The target is UTP--glucose-1-phosphate uridylyltransferase from Pullulanibacillus.

Target sequence: MSIRKAVILAAGLGKRMWPMTKAVPKPLLPLIDRPIIDHIIEEARASGIEEIAVVVHFQKEVIIKHLADEQQIQIIIQPELNGTAAALKAAEAFIDHEPFALLLGDEVVQSRTPCLQQLMDVFQLDQAKLVTGVEQTTQEKISAYNTLACDEWGRQILRITEIVEKPIHPISLYTSIGRYILSPVIFEYLPDHLLLCKRDEIPLTESFNTLVEQHLALGYLFEGRRFDLGNKKDWLYANQHY

Starting minibinder sequence: MKVDINFTPDMTDEEIIKKAKELLDKAPKGDTDPIIQLLAALFELGIFKNMSGLIAELLKREAQ

All structures and binding outcomes here are predicted, and none has been measured.

## Mutant 1

The binder receives F48->L, S52->E and A56->L in helix 3. F48 rests on target P30, D33, R34 and P35. S52 meets target P30 and W235 and hydrogen-bonds to the I32 backbone, while A56 grazes target W235 and L236.

The calculation strongly disfavors this mutant. No reliable pose emerges. Losing the aromatic ring may matter, but the three effects cannot be separated.

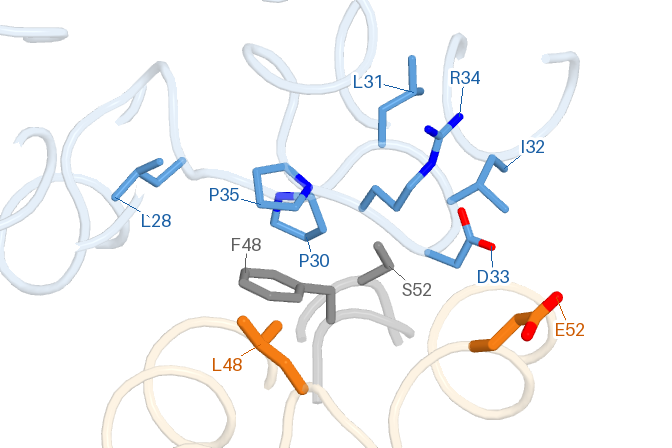
F48->L and S52->E near target P30 to P35, with old side chains gray, new ones orange and target residues blue. Dashes in these pictures mark polar contacts in a single prediction; the description keeps to bonds found in a majority of the models.

## Mutant 2

K49->E, L59->F and E62->D also alter helix 3. K49 touches target D33, L59 lies against target K232 and W235, and E62 forms a salt bridge with that same lysine.

This combination is heavily disfavored. D62 keeps the bridge and F59 adds target M17, M20 and L236, but E49 only brushes the target, and binder S52 leaves target P30. Repulsion between E49 and target D33, or crowding by F59, could be responsible.

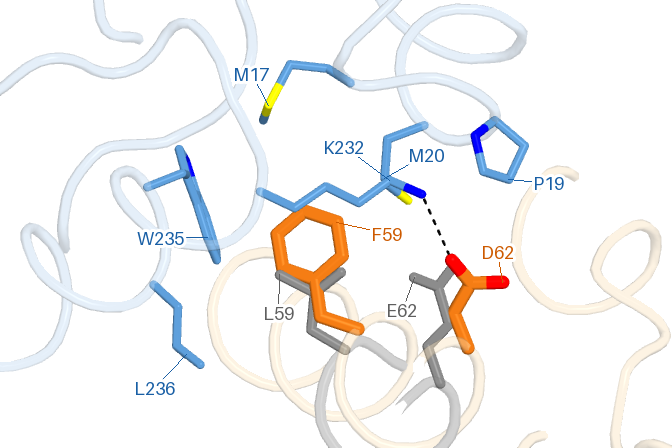
L59->F and E62->D beside target M17, M20, K232 and W235.

## Mutant 3

F48->E replaces the ring lying on target P30, D33, R34 and P35 with an acid.

Against the starting design, the mutant is sharply disfavored. The binder cannot be placed with confidence. A carboxylate probably covers this loop poorly and may repel target D33, despite the neighboring arginine.

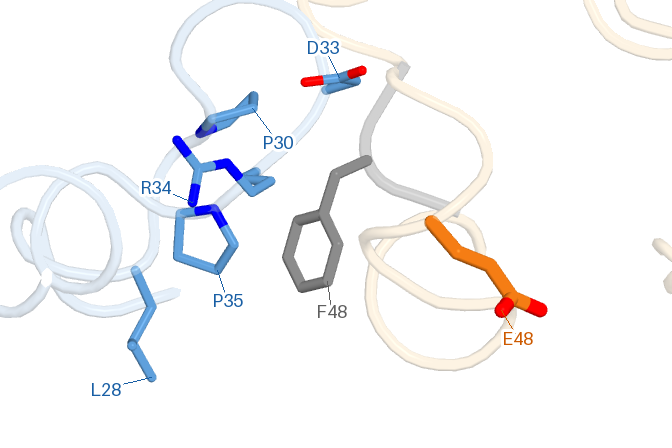
F48->E laid onto the earlier pose, near target P30, D33, R34 and P35.

## Mutant 4

In helix 2, L39->F enlarges a side chain that contacts target M20.

The calculation disfavors it by a wide margin. F39 reaches target L29 and W235 as well as M20, but binder S52 loses target P30 and its hydrogen bond to I32, and binder K49 leaves target D33. The ring seems to gain its contacts by displacing helix 3.

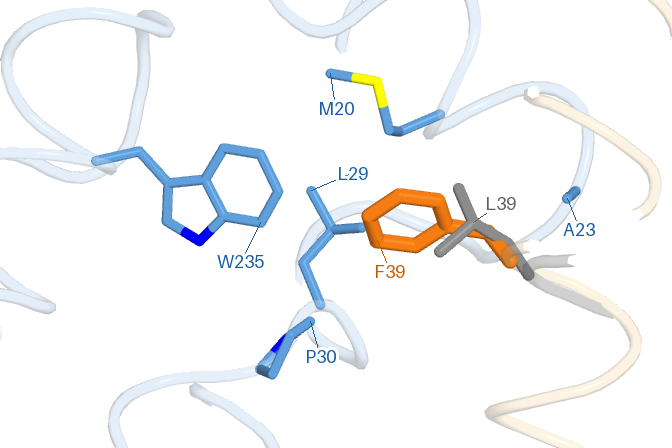
L39->F among target M20, L29 and W235.

## Mutant 5

I36->T in helix 2 accompanies A56->M and E62->D. I36 sits against target K22 and A23, A56 skims target W235 and L236, and E62 pairs with target K232.

The calculation is essentially indifferent, so the starting sequence remains the working design. T36 adds target P19, M56 packs more fully, and binder D33 pairs with target K22, while D62 loses its salt bridge. These changes may cancel, or each may matter little.

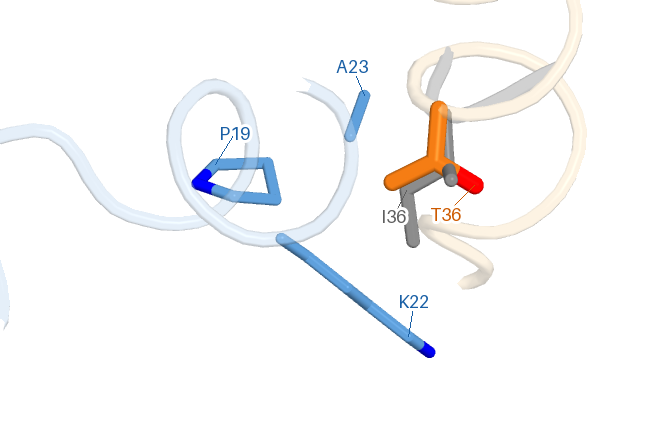
I36->T beside target P19, K22 and A23.

## Mutant 6

I47->N changes a binder loop residue that has no lasting contact with the target.

The mutant is favored by the calculation and becomes the working design. N47 makes no steady contact either, so the contacts do not explain the gain. Asparagine may suit an exposed turn better than a hydrophobic, branched side chain does.

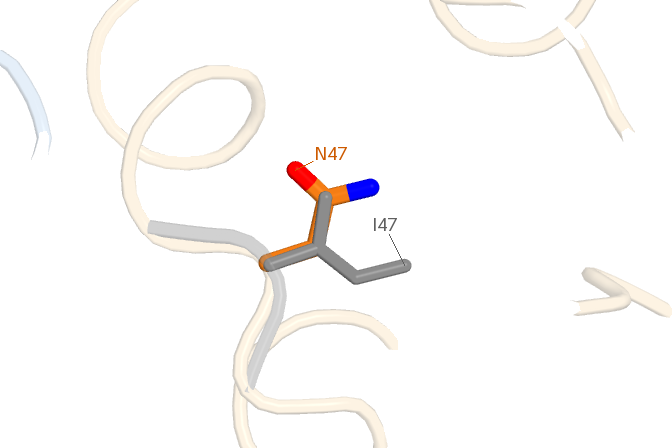
I47->N, with no target residue near enough to draw.

## Mutant 7

P34->V in helix 2 joins F48->Y and L58->W in helix 3. P34 has no steady target partner, F48 covers target P30, D33, R34 and P35, and L58 just reaches target M20.

The calculation favors this set, and all three mutations join N47 in the working design. Y48 keeps the loop contacts and W58 spreads over target P19 and M20, although binder E62 loses its salt bridge. V34 makes no lasting contact. The broad indole may bury more nonpolar surface, and removing proline may steady helix 2, but no one mutation can be credited.

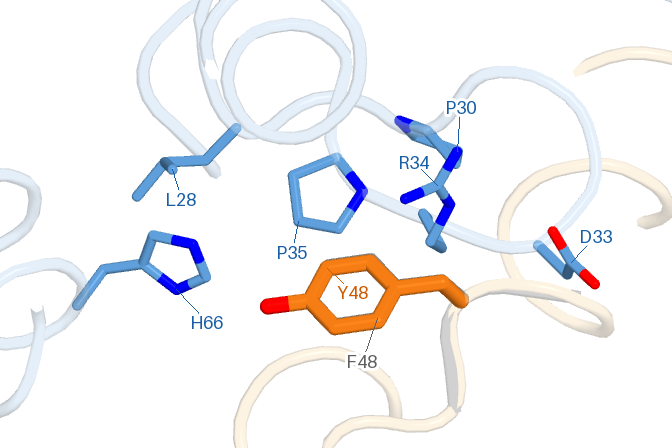
F48->Y against target P30, D33, R34 and P35.

## Mutant 8

A56->S adds a hydroxyl to a residue in light contact with target W235 and L236.

It is neither favored nor disfavored, and the working design keeps alanine. S56 touches the same pair just as lightly, suggesting a position that contributes little.

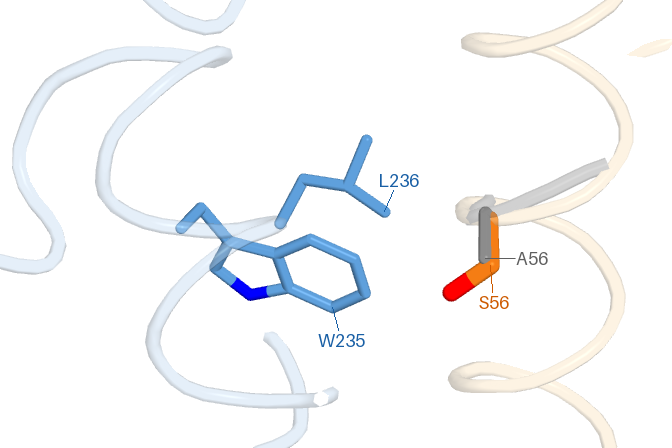
A56->S next to target W235 and L236.

## Mutant 9

T32->M and L39->A in helix 2 come with L59->K in helix 3. The old residues contact, respectively, target P19, target M20, and target K232 and W235.

The result is strongly disfavored by the calculation. Without a dependable pose, explanations are tentative: alanine may leave a gap over target M20, and lysine may bring a like charge close to target K232.

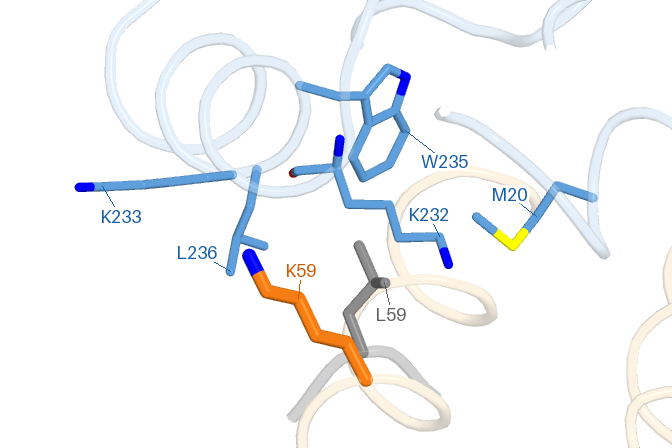
L59->K laid onto the earlier pose, near target K232, K233 and W235.

## Mutant 10

The mutations are F43->Y, S52->G and I55->Y. F43, in helix 2, nestles against target V24, L28 and V62. In helix 3, S52 contacts target P30, I32 and W235, hydrogen-bonding to the I32 backbone, and I55 meets target M20, P30 and W235.

The calculation disfavors the mutant. Y43 gains a hydrogen bond to target H66 and Y55 one to the backbone of target M17, but G52 loses serine's bond. Binder Y48 and Y55 lack contact with target P30, W58 leaves target M20, and L59 leaves target W235. The new bonds apparently fail to repay the disturbed packing.

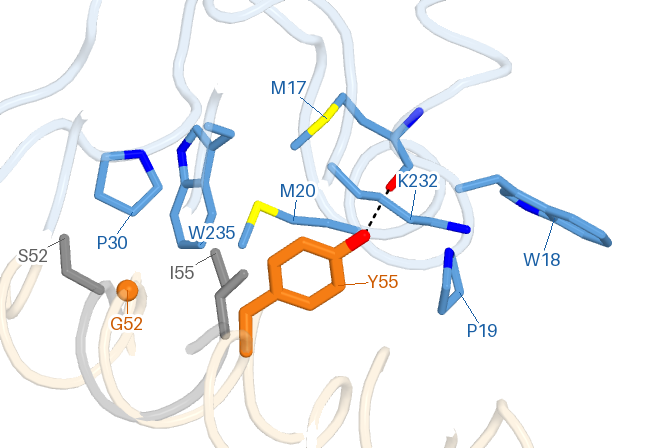
I55->Y and S52->G near target M17, M20, P30 and W235.

## Mutant 11

I55->K puts a charge where isoleucine contacts target M20, P30 and W235.

This single mutation is heavily disfavored. No trustworthy pose is found, probably because lysine would have to shed water to enter a nonpolar site with no partner for its charge.

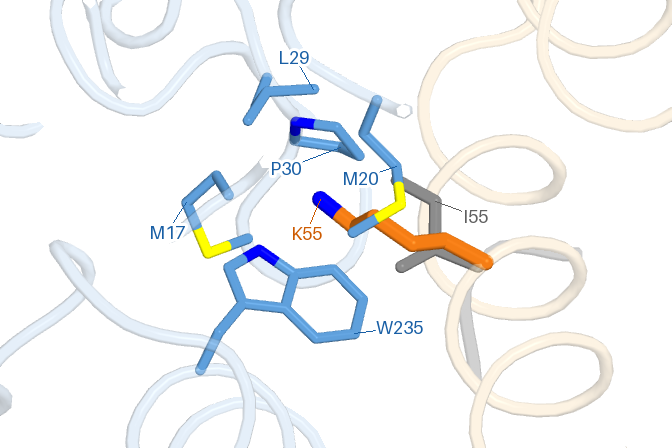
I55->K laid onto the earlier pose, among target M20, P30 and W235.

## Mutant 12

I36->L and A40->N in helix 2 are combined with A56->S. I36 lies on target P19, K22 and A23, A40 brushes target A23, and A56 grazes target W235 and L236.

The calculation shows no real preference, and the working design stands. Each new residue keeps its predecessor's contacts, as might be expected at a tolerant interface edge.

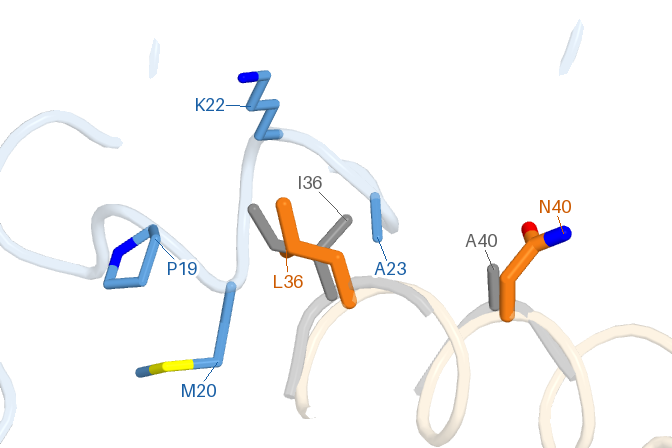
I36->L and A40->N beside target P19, K22 and A23.

## Mutant 13

T32->S, S52->K and A56->G are made together. T32 touches target P19, S52 meets target P30 and W235 and bonds to the I32 backbone, and A56 skims target W235 and L236.

The predicted outcome is about level, and nothing is carried forward. S32 and G56 retain the old contacts. K52 loses the hydrogen bond but keeps the packing and adds target N239, while binder L59 gains target L236. The added packing may offset the lost bond.

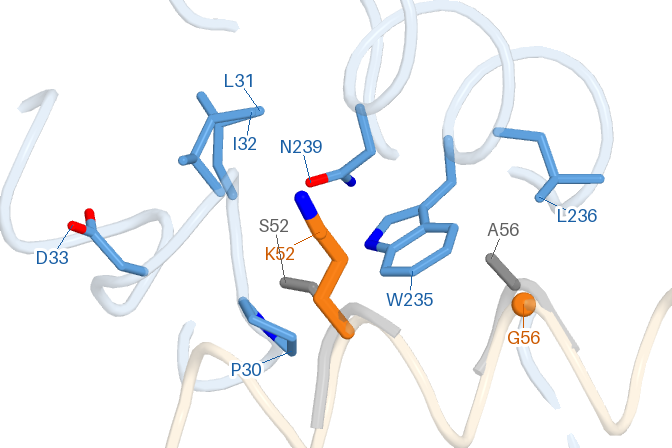
S52->K and A56->G near target P30, I32, W235 and N239.

## Mutant 14

Helix 3 receives Y48->V, I55->M and L59->P. Y48 covers target P30, D33, R34 and P35, I55 meets target M20, P30 and W235, and L59 rests on target K232 and W235.

By a large margin, the calculation disfavors them. V48 keeps the same neighbors and M55 adds target L29, but P59 has no steady contact and binder W58 leaves target P19. Proline plausibly distorts the helix, though valine's smaller surface may also cost something.

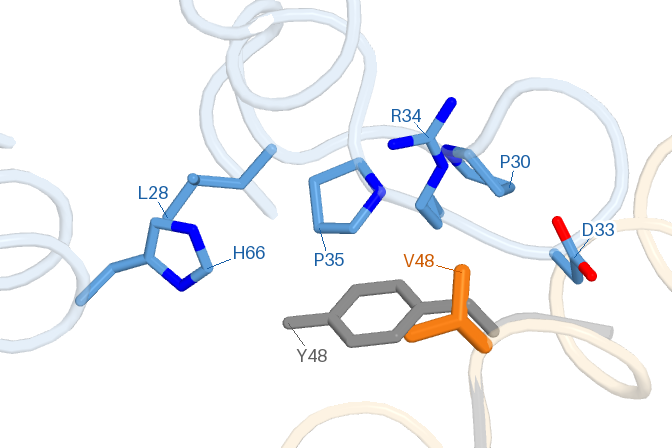
Y48->V against target P30, D33, R34 and P35.

## Mutant 15

I36->M in helix 2 accompanies M51->A and L59->A in helix 3. I36 contacts target P19, K22 and A23, M51 lies on target V24 and P30, and L59 meets target K232 and W235.

The mutant is sharply disfavored. The binder adopts a different pose, with M36 on target M17, M20 and K232, A59 on target Q240, and A51 without a steady partner. Trimming two hydrophobic side chains likely removes support for the original arrangement.

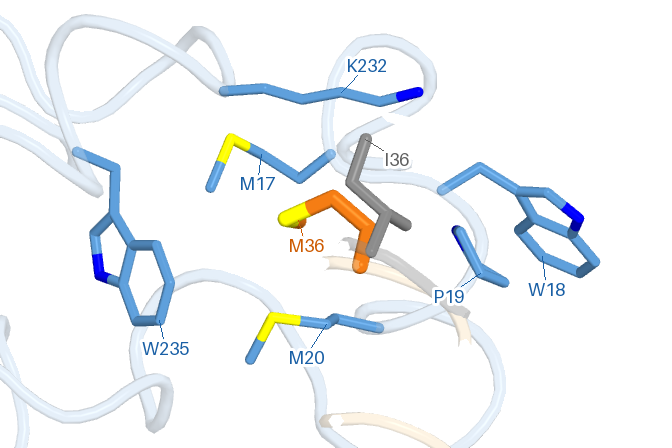
I36->M near target M17, M20 and K232, with the old binder laid onto the new pose.

## What the predictions favor

The best design is mutant 7, which carries P34->V, I47->N, F48->Y and L58->W. The calculation strongly favors it over the start and models its interface with confidence.

Final sequence: MKVDINFTPDMTDEEIIKKAKELLDKAPKGDTDVIIQLLAALFELGNYKNMSGLIAEWLKREAQ

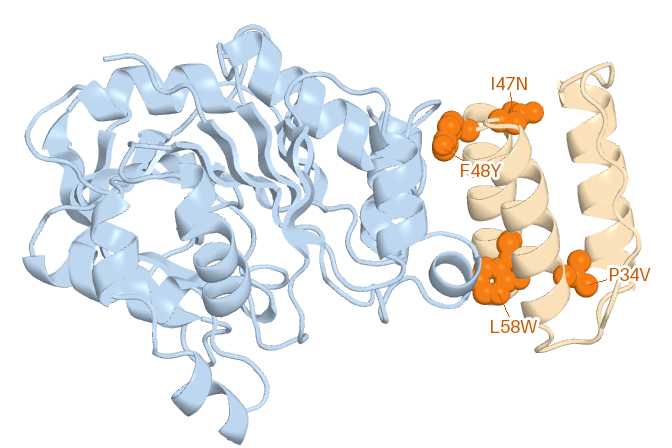
The final complex, with the target pale blue, the binder pale orange and side chains that differ from the start as orange spheres.

The predictions favor a largely nonpolar face on binder helices 2 and 3. Single mutations give the clearest evidence: an aromatic ring is preferred to an acid at position 48, over target P30 and D33 to P35; isoleucine to lysine at 55, among target M20, P30 and W235; and leucine to the bulkier phenylalanine at 39. Binder F43, M51, W58 and L59 complete this face, although they change only in combination. Away from the interface, asparagine is favored at 47.

Binder positions 32, 36, 40 and 56 tolerate some variation. Serine at 52 supplies a hydrogen bond, but one comparable design does without it, and the best design lacks the salt bridge from 62. The predictions argue against charges in the nonpolar contact area and, less directly, against proline within helix 3 or trimming its large hydrophobic residues to alanine. They also disfavor added bulk that wins new contacts by disrupting existing ones.